Substitutions in a minibinder against a bacterial deaminase-reductase domain

The binder covers a stretch of helices and loops on the target, a bacterial bifunctional deaminase-reductase C-terminal domain-containing protein. This surface mixes aromatic and aliphatic side chains with charged groups and several glycines. All structures and outcomes here come from a structural model, so they are plausible predictions that no experiment has checked.

The target sequence is: MSTSVLDMSVSLDGYVADSDDFLGGEDGERLHKWSEAEKDSGRLYEVAAGFRDEWTAAGAVLAGRRTAELMDHWGGDHAGLPIFVPSHRPPGPAARWGYPLVTYVLDGIESAMAQAKAAAGGKDVQVRGAYTAQRALEAGVLDEVQIHQIPVLLGRGRRLFDVLTKEIELEIVRVIDTPEATHIRYRVRR

The starting binder, of 64 residues, is: MTIKEFLEKLKNTDYKSVTDEELLELREEYKAVSKQFRENITSDNALVYQRIVYKYAKIYAHNQ

A model of the two together, with the target as the first chain:
């Protein structure tokens, strides 16, 4: 059975540089520096490469509409993966006829996730966009949360979790600590 | 054009001054290198491609 996963780099004080904001700028670069560790950095490289391997092993993407539009739908697929976009409205003209692996799902995030999991064929579904991940959490369709906690206080930006309406319990599944980040994988309790 | 050559082209592109003609060319090149990546996924290529996606997205979003 496929697992839906949010994977996000975050400051200690809860701010993200995700694709919901085109102008993530220098803050976004700081939060993602760990992922670009050079080959001669030893364990730092091995950890970064391991997460990159997880990224390439996914089977489908579920992306919020704003994120998908800002990213040009990753050019029509996400590294060869199908993309599912939950939306109340059909796709805009720029995307309508050029992207056979992009599916806009108009009947809710539960339907979008079910279709994404079916397409993923037992591999992970990557969820893109902080707002969409929160909607998936509230709907009970986000299975896991993976956080790369960066040792920085930004004091500004978009919060990863800012629209949740209730307490959601998490279980710690894996912790990998490095000087550049603490990597924590959580399972969502339902 | 190789994936690495396209990344260098994007690094040298001022996203604030891209013409419509340049954007169309970049979009077609982006689709071509995305196809190249899909045909040969490695960890090293994945890092290069992730940076291409980010830089292309900045150019695309600014010119919408």
């Amino acid at each position: 059975m496929s697992t839906s996963v949010l994977d996000m780099s975050v400051s200690l004080d809860g701010y993200v540089a995700d694709s919901d904001d085109f102008l993530g700028g220098e803050d976004g670069e700081r939060l993602h520096k760990w992922s670009e560790a050079e080959k001669d950095s030893g364990r730092l490289y091995e950890v970064a490469a391991g997460f990159r391997d997880e990224w390439t092993a996914a089977g489908a993407v579920l992306a919020g509409r704003r994120t998908a539009e800002l990213m040009d739908h990753w050019g029509g697929d996400h590294a060869g993966l199908p993309i599912f976009v939950p939306s109340h409205r059909p796709p805009g003209p720029a995307a309508r006829w050029g992207y056979p692996l992009v599916t806009y799902v108009l009947d809710g995030i539960e339907s979008a996730m079910a279709q994404a999991k079916a397409a993923a064929g037992g591999k992970d579904v990557q969820v893109r966009g902080a707002y969409t991940a929160q909607r998936a959490l509230e709907a009970g369709v986000l299975d896991e949360v993976q956080i790369h906690q960066i040792p920085v206080l930004l004091g500004r930006g978009r919060r990863l979790f800012d629209v949740l309406t209730k307490e959601i319990e998490l279980e710690i599944v894996r912790v990998i600590d490095t000087p550049e980040a603490t990597h924590i994988r959580y399972r969502v309790r339902r | 054009m190789t994936i690495k050559e396209f990344l260098e082209k994007l690094k040298n592109t001022d996203y604030k001054s891209v013409t419509d003609e340049e954007l169309l060319e970049l979009r077609e090149e982006y689709k071509a290198v995305s196809k190249q990546f899909r045909e040969n996924i490695t960890s090293d290529n994945a890092l290069v491609y992730q940076r291409i996606v980010y830089k292309y997205a900045k150019i695309y979003a600014h010119n919408q």

The binder faces the target mainly with its second and third helices. Every substitution is in the binder, and each candidate is compared with the reference, the best design up to that point.

What happens with Tyr30Ile in the second helix and Lys58Ile in the third?

Result: The pair is predicted to destabilize the complex. Tyr30 lies against target Trp74 and Gly75, whereas isoleucine only grazes Gly75. Lys58 has no lasting contact, and its replacement merely brushes target Leu23. Binder Phe37 and Ala46 also lose their packing on target Trp55. Neither substitution can be blamed alone.

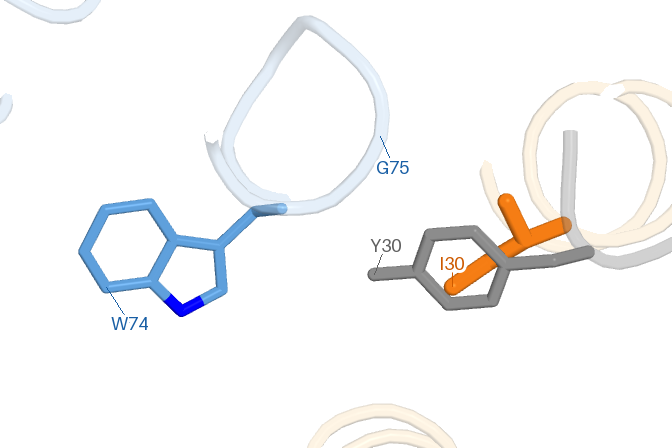
Tyr30Ile is shown near target Trp74 and Gly75, with the old side chain gray, the new one orange and target residues blue. In every panel, a dashed line is a polar contact in that particular model; only those that persist from model to model count as bonds in the text.

How does Tyr15Ala, in a loop, fare together with Gln50Leu in the third helix?

Result: The score is essentially unchanged, and the reference stays. Position 15 makes no lasting contact in either form. Leu50 packs against target Arg52 and Trp55, which glutamine only skims, and binder Tyr49 gains a hydrogen bond to the backbone of target Ala79. Added contacts need not mean a better design.

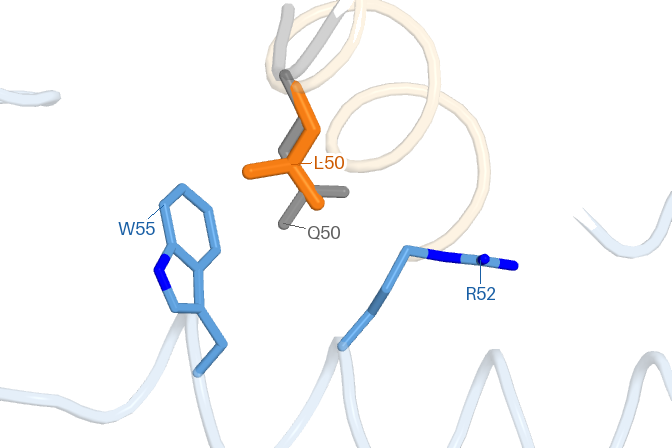
Gln50Leu is shown with target Arg52 and Trp55.

What follows from Tyr49Leu and Ala57Pro, both in the third helix?

Result: This candidate is far inferior by the score, and the model cannot place it reliably. In the reference, Tyr49 rests on target Trp55 and Ala79, and Ala57 on Met71. Proline lacks the amide hydrogen needed inside a helix, so distortion is a plausible cause, though losing the aromatic ring may also matter.

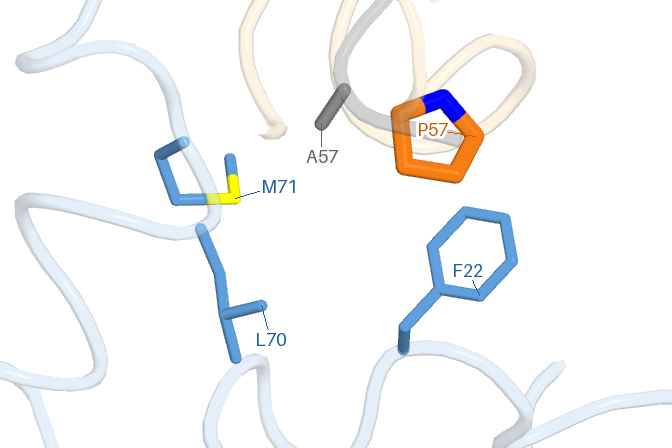
Ala57Pro, laid onto the reference pose, is shown with target Phe22, Leu70 and Met71.

Suppose the third helix takes Tyr56Lys and Ala61Phe instead?

Result: A large destabilization of the complex is predicted, with no dependable binding pose. Tyr56 both packs against and hydrogen-bonds to target Asp72, while Ala61 just reaches Leu70. Lysine could in principle pair with the aspartate, but it lacks a ring's broad surface, and phenylalanine may be too large for position 61.

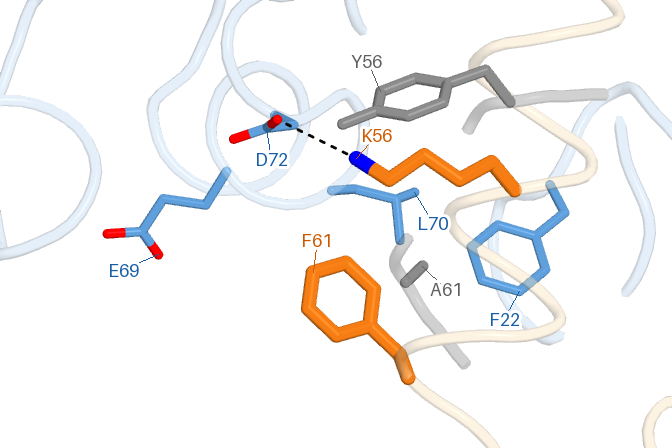
Ala61Phe and Tyr56Lys are shown with target Phe22, Glu69, Leu70 and Asp72.

What about Leu47Phe with Tyr56Met, in the same helix?

Result: By the score the candidate is greatly inferior, and its placement is uncertain. The original Leu47 packs against target Glu36 and Arg52, and methionine cannot reproduce the tyrosine hydroxyl's bond to Asp72. Two poor candidates now lack Tyr56, which suggests that it matters, although each carries a second change.

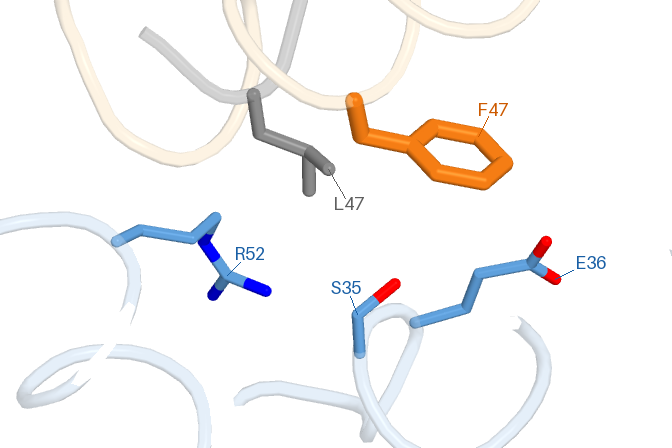
Leu47Phe is shown with target Ser35, Glu36 and Arg52.

How does the third helix respond to Ser43Lys and Tyr54Glu?

Result: Together they are predicted to destabilize the complex severely, leaving no trustworthy pose. Ser43 hydrogen-bonds to target Arg52 through both backbone and side chain, and Tyr54 lightly touches Gly25. A long, positive lysine may fit badly beside that arginine, but the glutamate could be equally responsible.

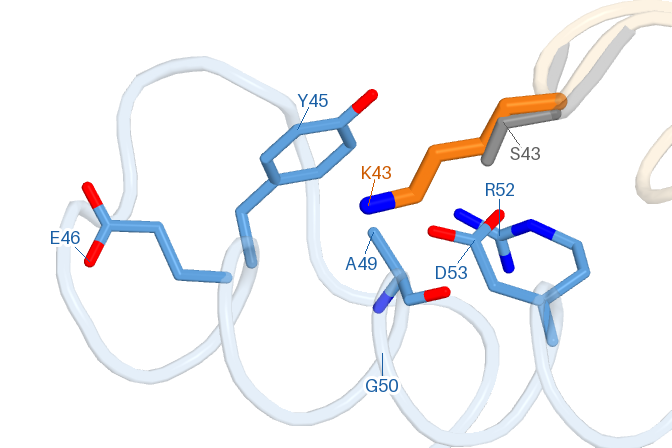
Ser43Lys, laid onto the reference pose, is shown with target residues including Tyr45, Ala49, Arg52 and Asp53.

What does Ser43Gln do by itself?

Result: It is inferior by the score. The binder adopts a different pose, in which Gln43 packs against and hydrogen-bonds to target His32 instead of Arg52. Since this change stands alone, it supports the inference that a small side chain suits position 43.

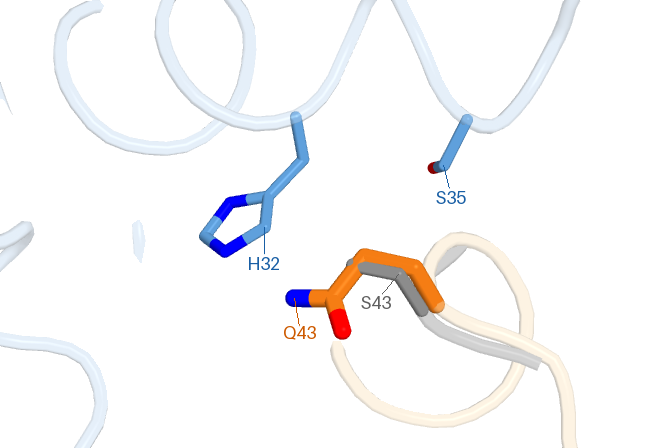
Ser43Gln is shown with target His32 and Ser35, with the old binder laid onto the new pose.

And Tyr30Ser by itself, in the second helix?

Result: Predicted stability is about level, so the reference is kept. Serine gives up the packing on target Trp74 and Gly75, while binder Tyr54 settles against target Leu23. The ring at position 30 thus seems dispensable. The earlier loss with Tyr30Ile may reflect isoleucine itself or the accompanying Lys58Ile.

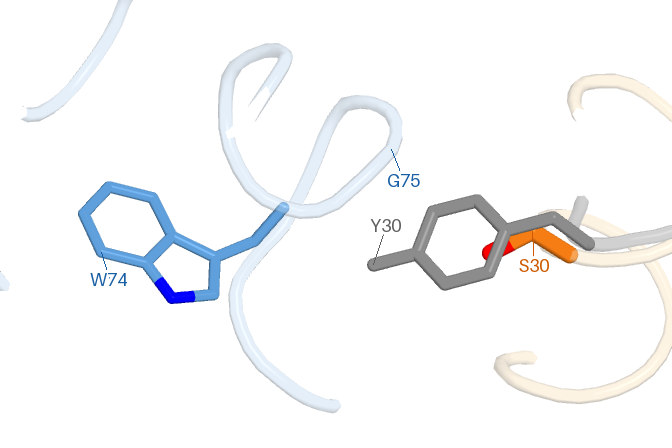
Tyr30Ser is shown with target Trp74 and Gly75.

What comes of Ala57Phe and Lys58Val, neighbors in the third helix?

Result: The model predicts that they destabilize the complex. Phe57 extends alanine's contact with target Met71 to Asp72 and Trp74, and Val58 finds Phe22 and Gly24. However, binder Ser43 loses a hydrogen bond to target Arg52, Tyr56 loses its bond to Asp72, and Ala46 leaves Trp55. The new packing may come at the expense of the wider fit.

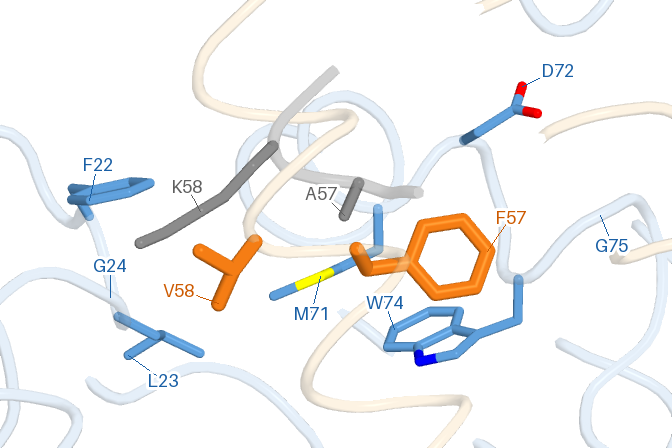
Ala57Phe and Lys58Val are shown with target residues including Phe22, Gly24, Met71, Asp72 and Trp74.

What is the effect of Val53Glu, midway along the third helix?

Result: This substitution is predicted to stabilize the complex, and the candidate becomes the reference. Valine scarcely reaches target Met71 and Trp74. Glutamate packs against Trp74 and hydrogen-bonds to both Trp74 and His78. Its length probably lets the carboxylate reach the ring NH groups that these aromatic residues offer.

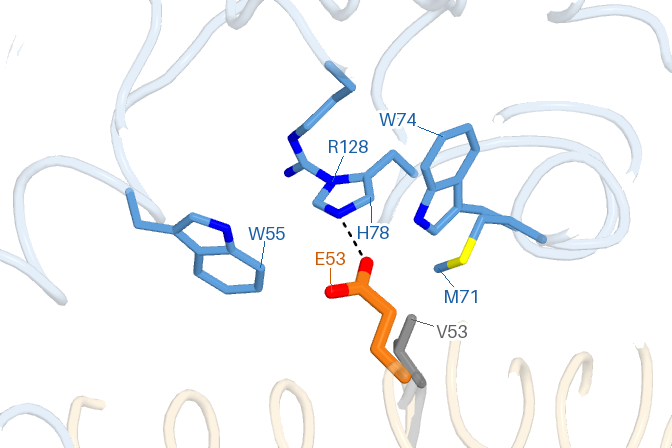
Val53Glu is shown with target Trp55, Met71, Trp74, His78 and Arg128.

How do Ala57Lys and Ala61Val fare in that helix?

Result: The candidate is far inferior by the score. Lys57 keeps alanine's contact with target Met71, Val61 packs on Leu70, and salt bridges form from binder Glu53 to target Arg128 and from binder Lys55 to target Glu29. Yet binder Tyr56 loses its hold on target Asp72, and Gln50 leaves Arg52. The larger side chains may be prying the helix out of position.

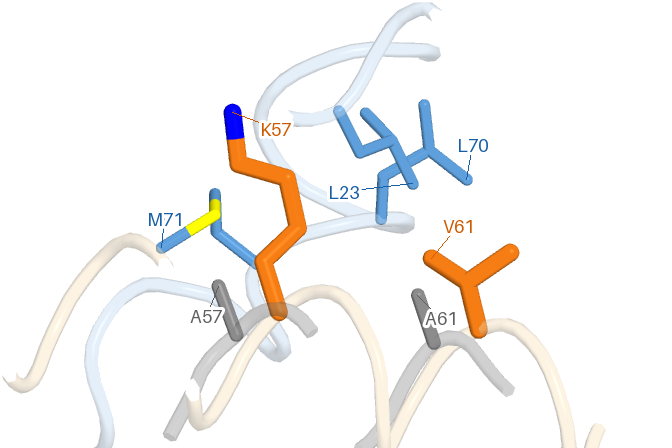
Ala57Lys and Ala61Val are shown with target Leu23, Leu70 and Met71.

What if the same helix takes Glu53Asp and Lys58Leu?

Result: Destabilization of the complex is predicted. Aspartate, one carbon shorter, rests on target Met71 and lacks glutamate's bonds to Trp74 and His78, so the same charge does not appear sufficient. Leu58 packs against target Phe22 but gives up the salt bridge that lysine makes with Asp21 in this reference. Either loss could contribute.

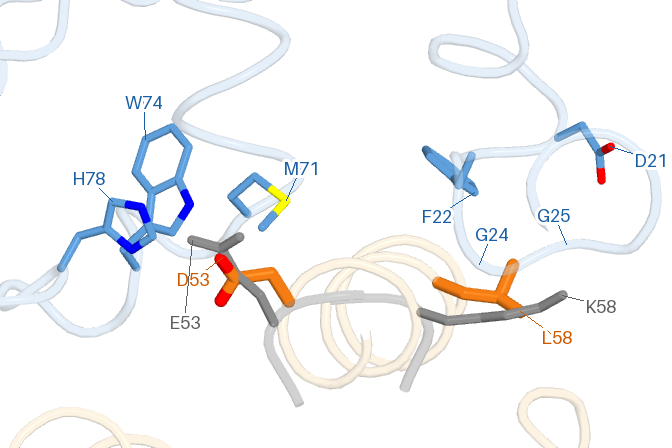
Glu53Asp and Lys58Leu are shown with target residues including Asp21, Phe22, Met71, Trp74 and His78.

What happens with Ile41Pro, in the loop before the third helix, and Arg51Gln, within that helix?

Result: The pair is superior by the score, and both substitutions are carried forward. Proline retains isoleucine's packing on target Thr56. Gln51 hydrogen-bonds to target Glu36 in place of arginine's salt bridge, and the bridge from binder Arg38 to target Asp77 also disappears. These contacts do not explain the gain. Proline may stiffen the loop, but its share cannot be separated.

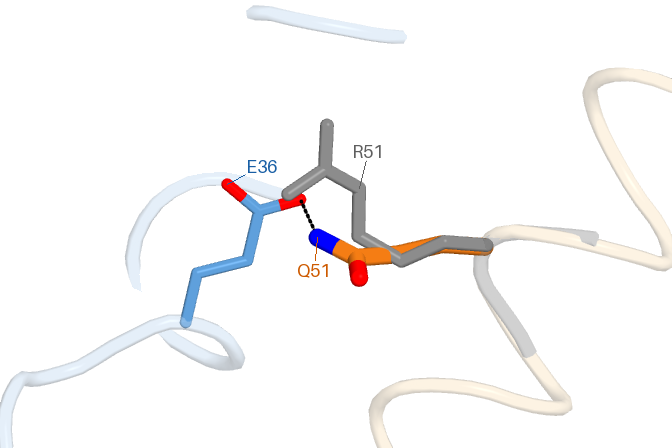
Arg51Gln is shown with target Glu36.

How does the design take Glu53Val and Lys58Glu in the third helix?

Result: They are predicted to destabilize the complex strongly. Valine still packs against target Trp74 but cannot hydrogen-bond to His78. Position 58 only grazes the target before and after, though it now carries a negative charge near target Asp21, which may repel it. New contacts with target Asp77 from binder Ser34, Arg38 and Tyr49 do not compensate.

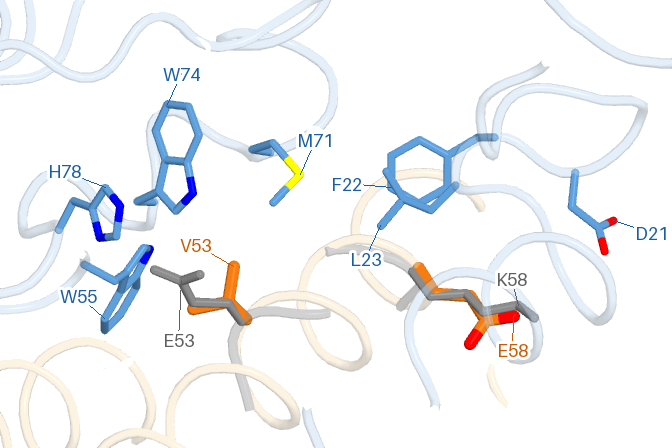
Glu53Val and Lys58Glu are shown with target residues including Asp21, Leu23, Trp74 and His78.

What of Glu53Asn with Tyr60Leu, both in the third helix?

Result: The score rates this candidate inferior. Asparagine only skims target Trp74 and His78, again suggesting that reach matters. Leu60 packs against target Met71, abandoning tyrosine's packing on Leu70 and Asp72 and its hydrogen bond to Asp72. Binder Tyr49 picks up target His78, but several other contacts lapse, including that of binder Ala46 with target Trp55.

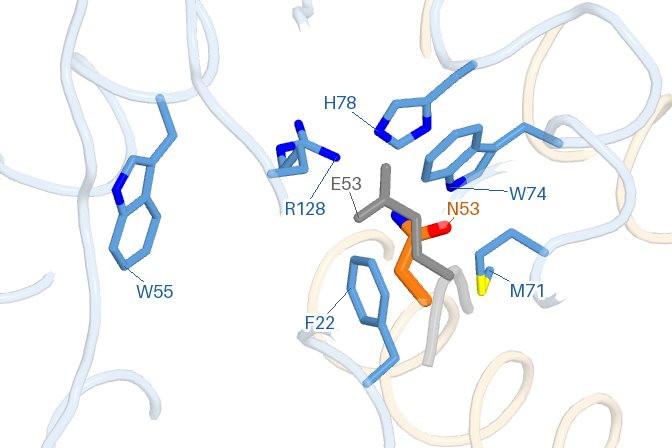
Glu53Asn is shown with target residues including Trp55, Met71, Trp74 and His78.

What do Lys31Glu in the second helix and Ala61Asp in the third bring?

Result: The complex is predicted to be greatly destabilized. Lys31 lies against target Gly75, whereas glutamate makes no lasting contact. Ala61 packs on target Leu70, but aspartate only brushes Leu70 and Leu23. A carboxylate is probably unwelcome beside these leucines, and another may be repelled by the acidic target loop around Gly75.

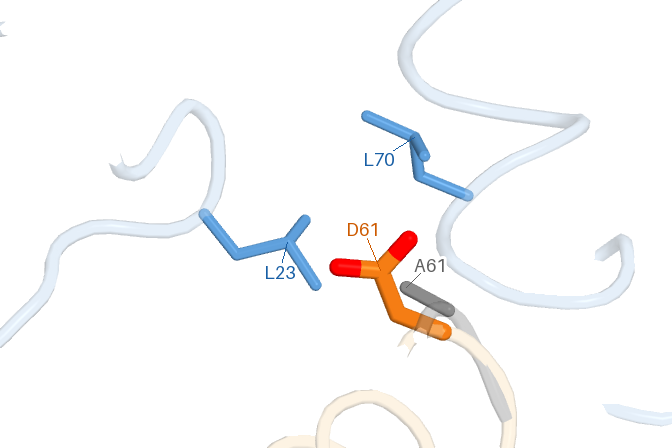
Ala61Asp is shown with target Leu23 and Leu70.

How does Ala46Phe fare alongside Tyr60Leu, toward opposite ends of the third helix?

Result: This pair is predicted to stabilize the complex and becomes the reference. Phe46 keeps alanine's contacts with target Arg52 and Trp55 and adds Phe51, plausibly filling an aromatic patch. Leu60 again trades target Leu70 and Asp72 for Met71. The pose shifts: binder Lys31 gains a salt bridge to target Asp77 and backbone hydrogen bonds to Trp74 and Asp77, while binder Ser43 loses its backbone bond to target Arg52. Since Tyr60Leu appears in both an inferior and a superior candidate, its own effect remains unknown.

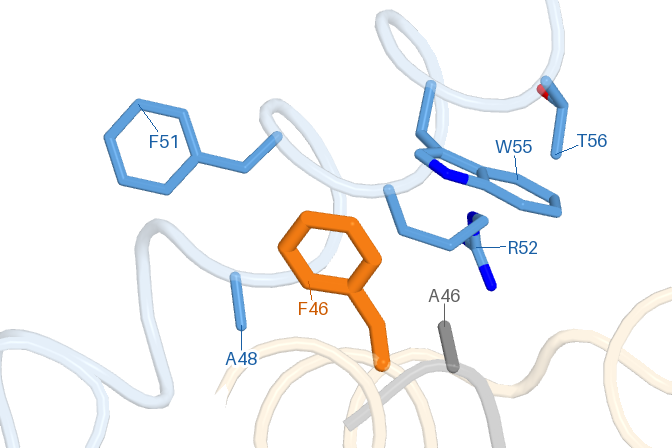
Ala46Phe is shown with target Ala48, Phe51, Arg52, Trp55 and Thr56.

This last reference is the best design overall. It carries Ile41Pro, Ala46Phe, Arg51Gln, Val53Glu and Tyr60Leu, is far superior to the start by the score, and has a confidently predicted interface.

Its sequence is: MTIKEFLEKLKNTDYKSVTDEELLELREEYKAVSKQFRENPTSDNFLVYQQIEYKYAKILAHNQ

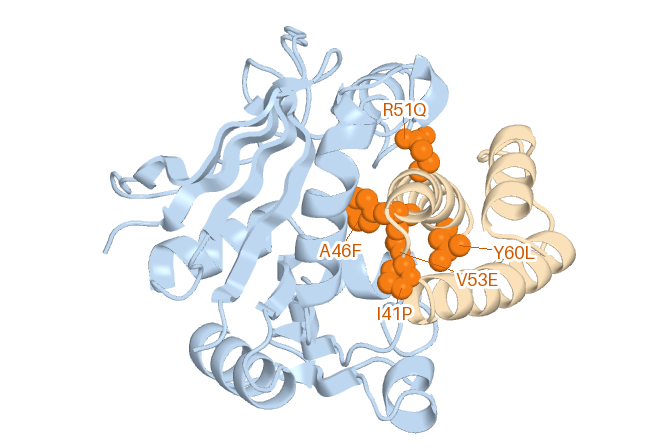
The final complex is shown with the target pale blue, the binder pale orange and the side chains that differ from the start as orange spheres.

What, then, does this target want? The predictions favor binder aromatics at 37, 46 and 49 against target Trp55, with Phe46 also covering Phe51 and Arg52. Proline at 41 sits against target Arg52 and Thr56, and leucine at 47 against Leu44, Tyr45 and Ala48. Binder Tyr56, Ala57 and Leu60 gather on target Met71, while Tyr54 and Gln51 hydrogen-bond around target Leu23 to Ser35. Binder Arg27 pairs with target Asp72, Lys31 with Asp77, and Lys55 and Lys58 with Glu29, so positive charge appears to suit these acidic surroundings.

Glutamate at 53 is the one gain isolated by a single substitution, and every candidate that shortens it does worse. Its bonds to target Trp74 and His78 are not among the final pose's main contacts, however, so its role there is less certain.

The predictions also favor small residues at binder positions 43, 57 and 61. They argue against proline within the third helix, acidic residues at 31, 58 or 61, and replacing Tyr56 or Lys58, though most of this evidence comes from paired changes. Above all, they discourage adding local contacts at the cost of the fit along the rest of the helix.